# Fitting a minibinder to a MIF4G-like domain

A tryptophan sits in a loop of our target, a MIF4G-like type 1 domain-containing protein, offering a broad ring to pack against and a backbone open to hydrogen bonding. Nearby helices add methionines, leucines and charged side chains. A 65-residue minibinder lays two helices across this surface.

Target sequence: MIIYGQHNIYSFRLFDYTDCPEGPILPGAHSIERFLIEEHLHSIIEMYHLERKDCAAHLLNFPYKLKIPLEYCIVEVIFAELLHMPTPRYLEIAYGAILIELCKLQPSTMPQVLAQATEMLFMRIDSMNVSCFDRFVNWFSYHLSNFQFRWSWEDWDSCLTLDEDHPKPKFIRETMLKCMRYAYYLKMC

Starting binder: MDFGFNREERIRSLKAILKIVQQAKDYLVKLFSDEGDPLMAKVVQDFFSDIYETFKKELDEVEAQ

Predicted starting complex, target first:
Amino acid sequence: MIIYGQHNIYSFRLFDYTDCPEGPILPGAHSIERFLIEEHLHSIIEMYHLERKDCAAHLLNFPYKLKIPLEYCIVEVIFAELLHMPTPRYLEIAYGAILIELCKLQPSTMPQVLAQATEMLFMRIDSMNVSCFDRFVNWFSYHLSNFQFRWSWEDWDSCLTLDEDHPKPKFIRETMLKCMRYAYYLKMC
Amino acid sequence: MDFGFNREERIRSLKAILKIVQQAKDYLVKLFSDEGDPLMAKVVQDFFSDIYETFKKELDEVEAQ
């Protein structure tokens, strides 16, 4: 079950070992190993959140990177912070900027892991409270505006037959509106 | 951030974004028109029409291959 936002940041779980490719095993959700990995990754974000390139580089240089599915751990930690209740530590665009830098540094893996996480959140969007929903809109619109709407849209058009008040088509429309606002903000600067 | 689609997957994704953009444009144009903001309705129309044309051209090119 995908859990949208948690008051205890270490209770947020997006991936389990079956979501990761063959290779290093994702430690169990309640294991001390997973807790220590996540604590360290959260500490890197705390130290470097104002320096997106440094933050991304330090996250990817995590000491145990060959023993764990590191990209999955990083993406889960970033979404745990973004969706933290009652409020995240940093702005959505700070997390968005870090994720963009991660994709630049690991273009063969990070975009796929990020897309997997995003699809999992979208499939459970009807379970999000209003605050987490708005943060997910803000992050995804920032992401799309940086990638010119390039996304795997083929599974998302089926939601257009849903009632217009359904969270999925609502998320899509709010995301598109926010993308337009980013485009005009840049022109005004 | 493309996922390296084969031709059939790329066509489906392009058709999907065209439907999504069209529905978002129609909804938002109506929303701003109903609120009495014809300037914002025009901004919405122009922005999403440009995006639609970009993806439509790409779809036409892929289907011609």
């Amino acid at each position: 079950m995908i859990i949208y936002g948690q008051h205890n940041i270490y209770s947020f779980r997006l991936f389990d070992y079956t979501d990761c490719p063959e290779g290093p095993i994702l430690p169990g959700a309640h294991s001390i190993e997973r807790f220590l990995i996540e604590e360290h990754l959260h500490s890197i974000i705390e130290m470097y959140h104002l320096e997106r390139k440094d933050c991304a580089a330090h996250l990817l240089n995590f000491p145990y990177k060959l023993k764990i599915p590191l990209e999955y751990c990083i993406v889960e930690v970033i979404f745990a912070e973004l969706l933290h209740m009652p409020t995240p530590r940093y702005l959505e665009i700070a997390y968005g900027a870090i994720l963009i830098e991660l994709c630049k540094l690991q273009p063969s893996t990070m975009p796929q892991v990020l897309a997997q996480a995003t699809e999992m959140l979208f499939m459970r969007i009807d379970s999000m409270n209003v605050s987490c929903f708005d943060r997910f809109v803000n992050w995804f619109s920032y992401h799309l505006s940086n990638f010119q709407f390039r996304w795997s849209w083929e599974d998302w058009d089926s939601c257009l037959t849903l009632d217009e008040d359904h969270p999925k088509p609502k998320f899509i429309r709010e995301t598109m509106l926010k993308c337009m606002r980013y485009a005009y903000y840049l022109k005004m600067c | 951030m493309d996922f390296g689609f084969n031709r059939e997957e790329r066509i489906r994704s392009l058709k999907a974004i065209l439907k999504i953009v069209q529905q978002a444009k129609d909804y938002l144009v109506k929303l701003f028109s109903d609120e009495g903001d014809p300037l914002m309705a025009k901004v919405v129309q122009d922005f999403f029409s440009d995006i639609y044309e970009t993806f439509k051209k790409e779809l036409d090119e892929v289907e011609a291959q």

Both the structures and the binding outcomes here are computed, not measured. Each candidate is compared with the parent sequence, meaning the best design so far.

## 1. F32E

Phe32, on the binder's first helix, rests against target Leu177. How would F32E change the binder's engagement with the target? It greatly weakens predicted engagement, so Phe32 stays.

Glutamate finds no stable partner, and binder Val43 loses touch with target Met180. A charged group is probably a poor substitute for a ring on this hydrophobic patch.

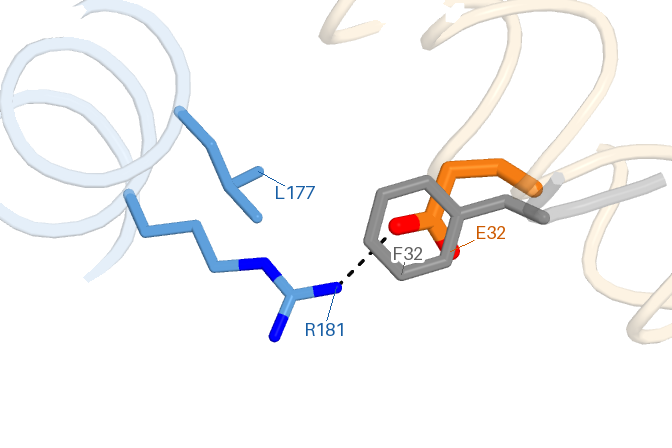
F32E beside target Leu177 and Arg181, with the old side chain gray, the new one orange and target residues blue. Here and below, any dashes link polar atoms that lie close in one sampled model; only those that persist from model to model count as bonds in the text.

## 2. Q23Y

Binder Gln23, also on the first helix, lies against target Leu160 and hydrogen-bonds to its backbone. What is the binding outcome of Q23Y? Predicted binding improves, and this candidate becomes the parent sequence.

Tyrosine still meets Leu160 and reaches target Arg173, both packing and hydrogen-bonding there. That double role for the ring and hydroxyl may outweigh the losses, which include binder Ser13's hydrogen bonds to the target backbone.

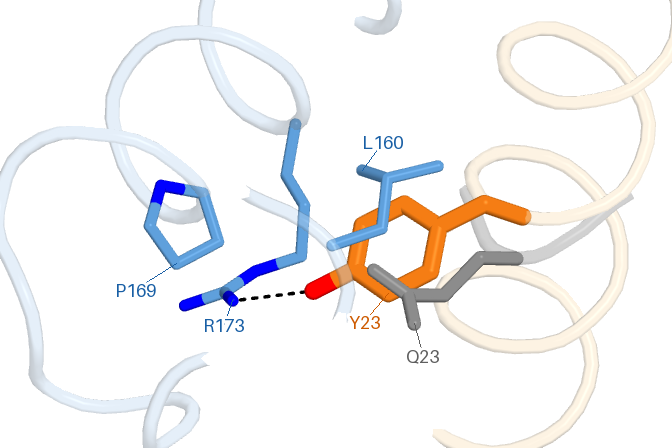
Q23Y with target Leu160, Pro169 and Arg173.

## 3. L28F

Leu28, on the binder's first helix, touches target Leu177. Is L28F worth pursuing? Not for binding, which is predicted to stay about the same, so the leucine remains.

The ring adds contact with target Arg173, but binder Phe32 loses target Leu177 and binder Phe48 loses target Met180. Gains and losses may cancel.

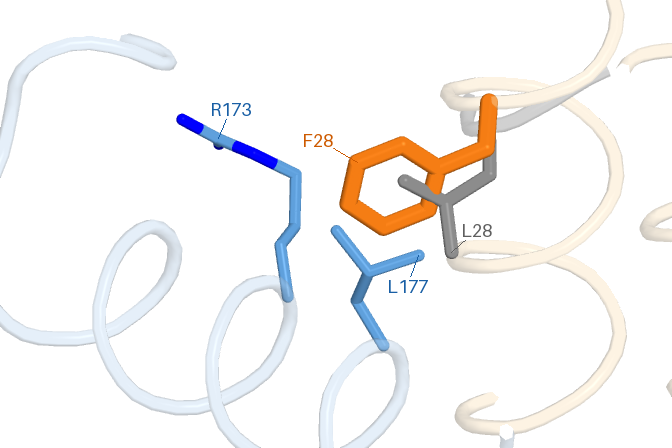
L28F beside target Arg173 and Leu177.

## 4. A24T

Ala24, a small residue on the binder's first helix, sits against target Met176. Would A24T bind any differently from the parent sequence? Essentially no differently in the model, and it is set aside.

Threonine keeps the Met176 contact, suggesting room for a little more bulk. Binder Ser13 regains its backbone bond with target Trp151, while binder Ile20 loses target Leu160 and Ile172.

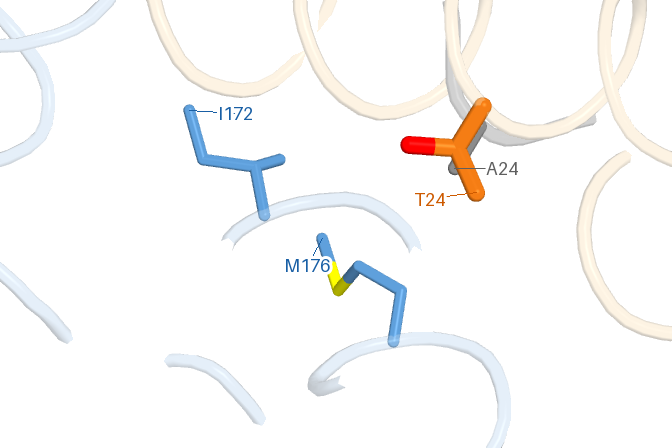
A24T with target Ile172 and Met176.

## 5. Y23I

Binder Tyr23 spans target Leu160 and Arg173. How would Y23I alter engagement? Modelled engagement becomes much weaker, and tyrosine is retained.

Isoleucine touches Leu160 alone, and binder Ile20 parts from target Ile172. Both glutamine and isoleucine miss Arg173 and rank below tyrosine, which suggests that reaching the arginine matters.

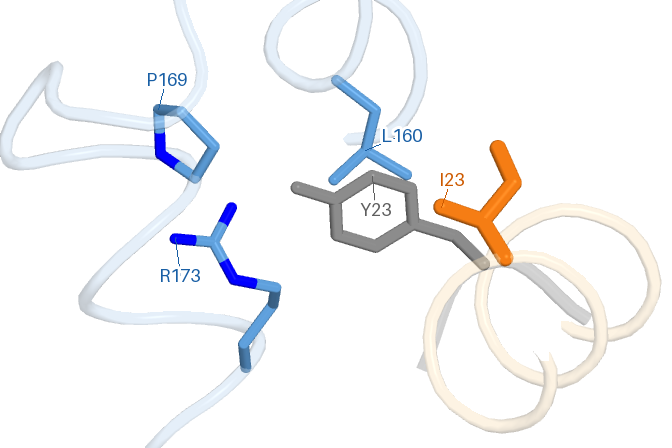
Y23I with target Leu160, Pro169 and Arg173.

## 6. F47L

Phe47, on the binder's second helix, nestles among target Phe149, Met180, Ala183 and Tyr184. What does F47L do to binding? It impairs predicted binding and is dropped.

Leucine holds Met180 and Ala183 but misses the aromatic partners. Although binder Phe32 picks up Met180, the smaller side chain seems unable to span this patch as the ring does.

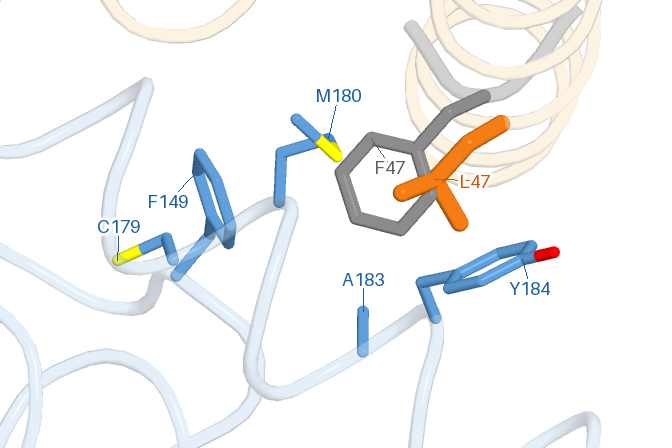
F47L among target Phe149, Cys179, Met180, Ala183 and Tyr184.

## 7. F47V

Binder Phe47 therefore still bridges target Phe149 and the helix bearing Met180. Is F47V worth taking further? No, it is predicted to bind worse, so the parent sequence stands.

Valine reaches only Met180, which binder Val43 and Val44 both cease to touch. A new salt bridge from binder Asp50 to target Lys187 apparently cannot repay the lost packing.

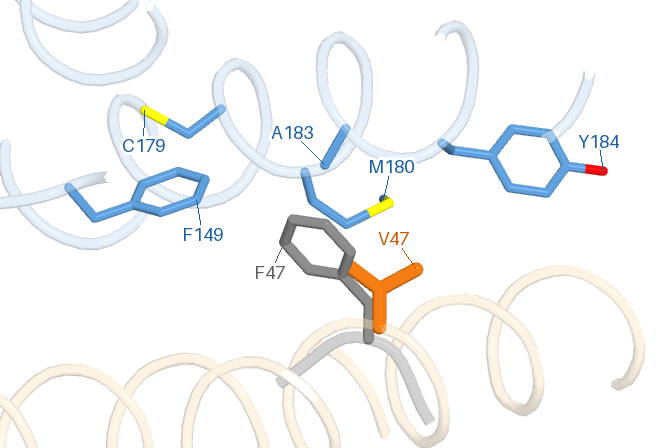
F47V among target Phe149, Cys179, Met180, Ala183 and Tyr184.

## 8. V44A

Val44, on the binder's second helix, presses against target Met180. Would V44A bind any differently? Yes, it is predicted to bind more strongly, and Ala44 joins Tyr23 in the parent sequence.

Alanine only grazes Met180, but binder Phe32 now reaches that methionine. Binder Phe47 also gains target Cys179, and binder Lys19 gains target Leu160. Trimming one side chain may let its larger neighbours settle closer.

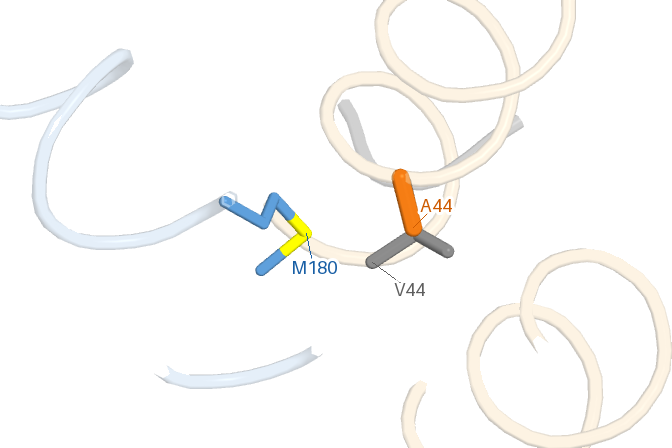
V44A beside target Met180.

## 9. I17L

Ile17, on the binder's first helix, leans on the target's loop tryptophan, Trp153. How would I17L affect engagement? It strengthens computed engagement and is carried forward.

Leucine meets the same tryptophan. Binder Met1 gains target Cys103, Pro111 and Phe147, while some first-helix contacts with target Glu154 and Leu160 disappear. Leucine's different branching may fit better, though the local contacts do not explain the gain.

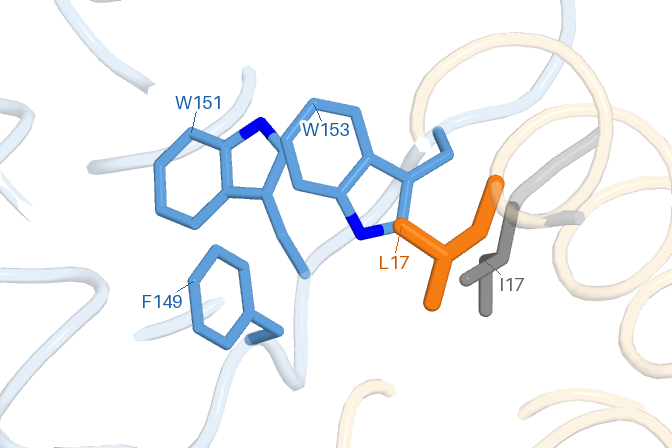
I17L with target Phe149, Trp151 and Trp153.

## 10. I51V

Ile51, on the binder's second helix, contacts target Phe149. How does binding fare with I51V? It is essentially unchanged in the prediction, so isoleucine stays.

Valine preserves the Phe149 contact, suggesting that isoleucine's extra carbon contributes little here.

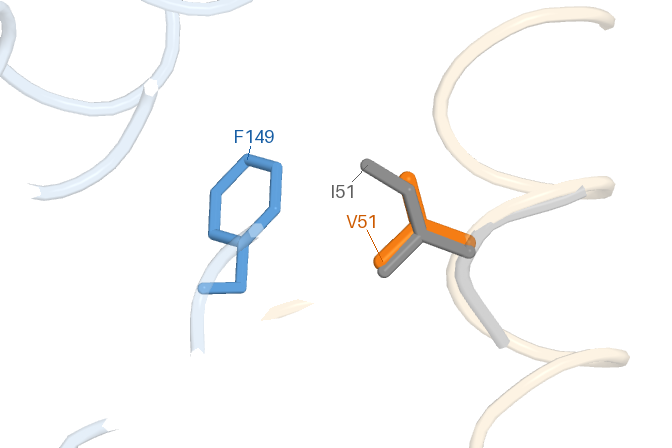
I51V beside target Phe149.

## 11. F47G

Binder Phe47 now lies against target Phe149, Cys179, Met180 and Ala183. Is F47G worth pursuing for binding? No, the model has it binding worse, and the ring is kept.

Glycine merely brushes Met180, and contacts along the binder's N-terminal loop rearrange. Lost hydrophobic packing is the likely cost, as with leucine and valine, and glycine may also loosen the helix.

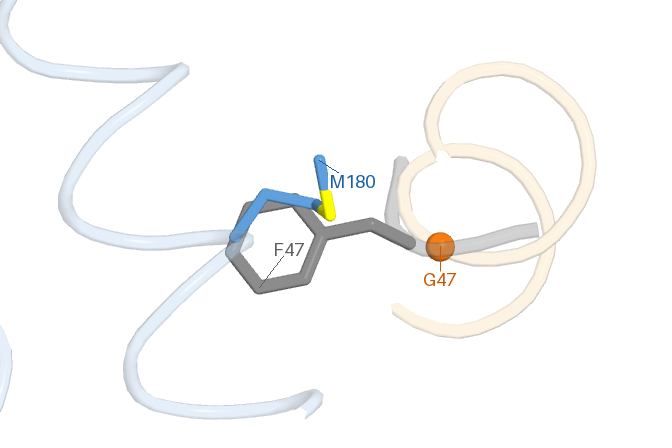
F47G near target Met180, with the old binder overlaid on the new pose.

## 12. S13N

In the current parent sequence, Ser13 on the binder's first helix hydrogen-bonds to the backbone of target Trp151 and Trp153. Would S13N bind any differently? No, expected binding is about the same, and serine remains.

Asparagine keeps the bond to Trp151 and trades the other for packing against Trp153, apparently an even exchange.

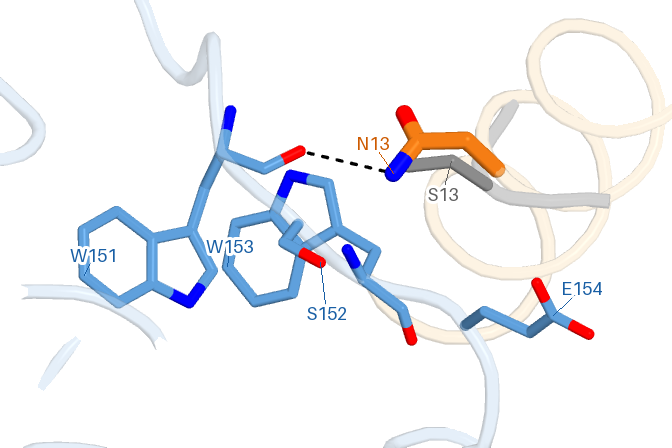
S13N with target Trp151, Ser152, Trp153 and Glu154.

## 13. L28F

Binder Leu28 still touches target Leu177, now in a parent sequence that has gained V44A+I17L. How would L28F change engagement in this setting? It leaves predicted engagement about level and is not adopted.

The ring again adds target Arg173, this time without losses elsewhere. Cancellation cannot explain both results, so the added contact may simply be worth little.

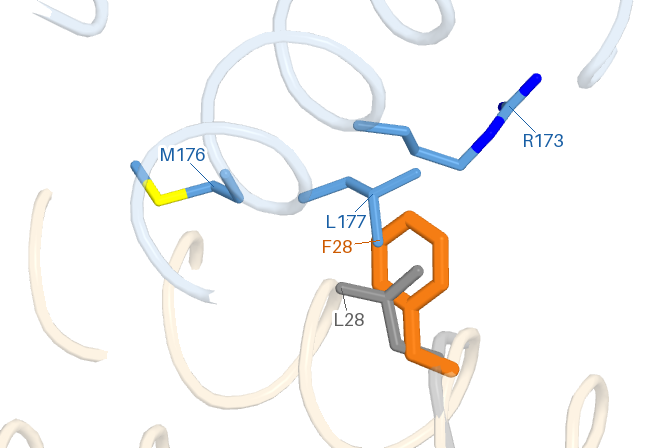
L28F with target Arg173, Met176 and Leu177.

## 14. A24S

Binder Ala24 remains against target Met176. What is the outcome of A24S? Computed binding is essentially unchanged, so alanine stays.

Serine maintains the contact, as threonine does. This position seems to accept a small hydroxyl-bearing side chain without profiting from it.

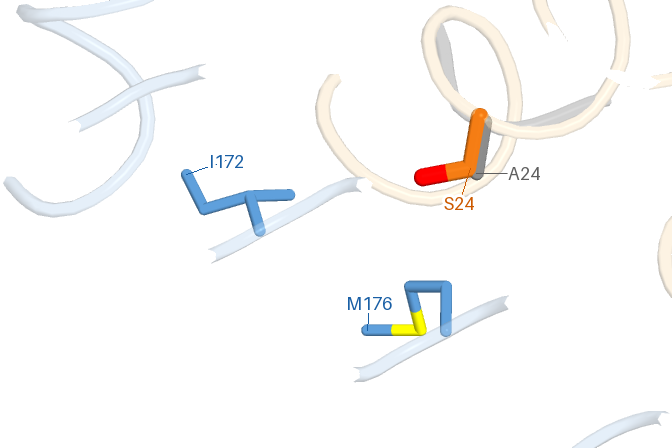
A24S with target Ile172 and Met176.

## 15. K19R

Lys19, on the binder's first helix, lies against target Asp157 and forms a salt bridge with it. Is K19R worth adopting? Not for binding, which is predicted to be much the same, so lysine is kept.

Arginine reproduces both interactions, suggesting that positive charge matters more here than the group carrying it.

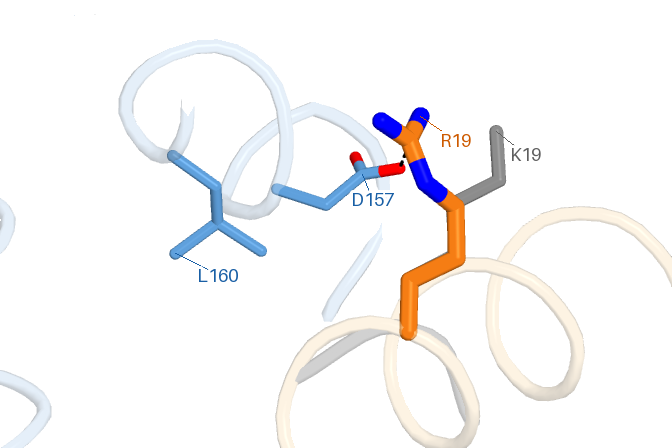
K19R with target Asp157 and Leu160.

## What this target wants from a binder

The best design is candidate 9, carrying I17L+Q23Y+V44A, and its predicted binding is far better than that of the starting binder.

Final sequence: MDFGFNREERIRSLKALLKIVQYAKDYLVKLFSDEGDPLMAKVAQDFFSDIYETFKKELDEVEAQ

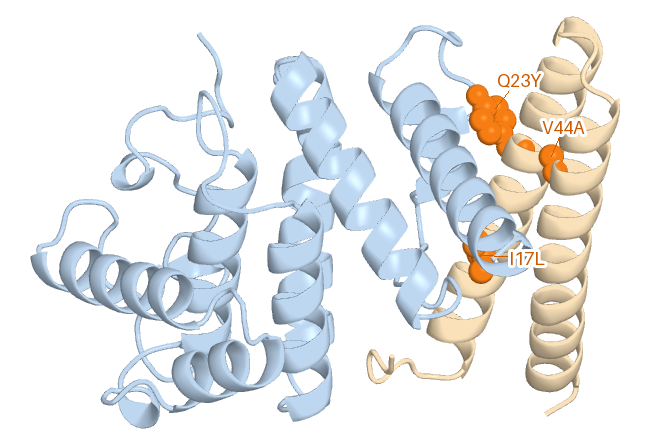
The final complex, with the target pale blue, the binder pale orange and the side chains of I17L+Q23Y+V44A as orange spheres.

On the binder's first helix, the predictions favor tyrosine at 23 to link target Leu160 and Arg173, leucine at 17 against target Trp153, and phenylalanine at 32 over target Leu177 and Met180. On the second, they favor phenylalanine at 47, reaching from target Phe149 to Met180, with a small alanine nearby at 44.

Other binder positions allow some choice: serine or asparagine at 13 for the target's loop backbone, lysine or arginine at 19 for its Asp157, a small residue at 24, leucine or phenylalanine at 28, and isoleucine or valine at 51.

The predictions argue against putting glutamate on the hydrophobic patch at binder position 32, or exchanging the rings at 23 and 47 for smaller, nonaromatic residues.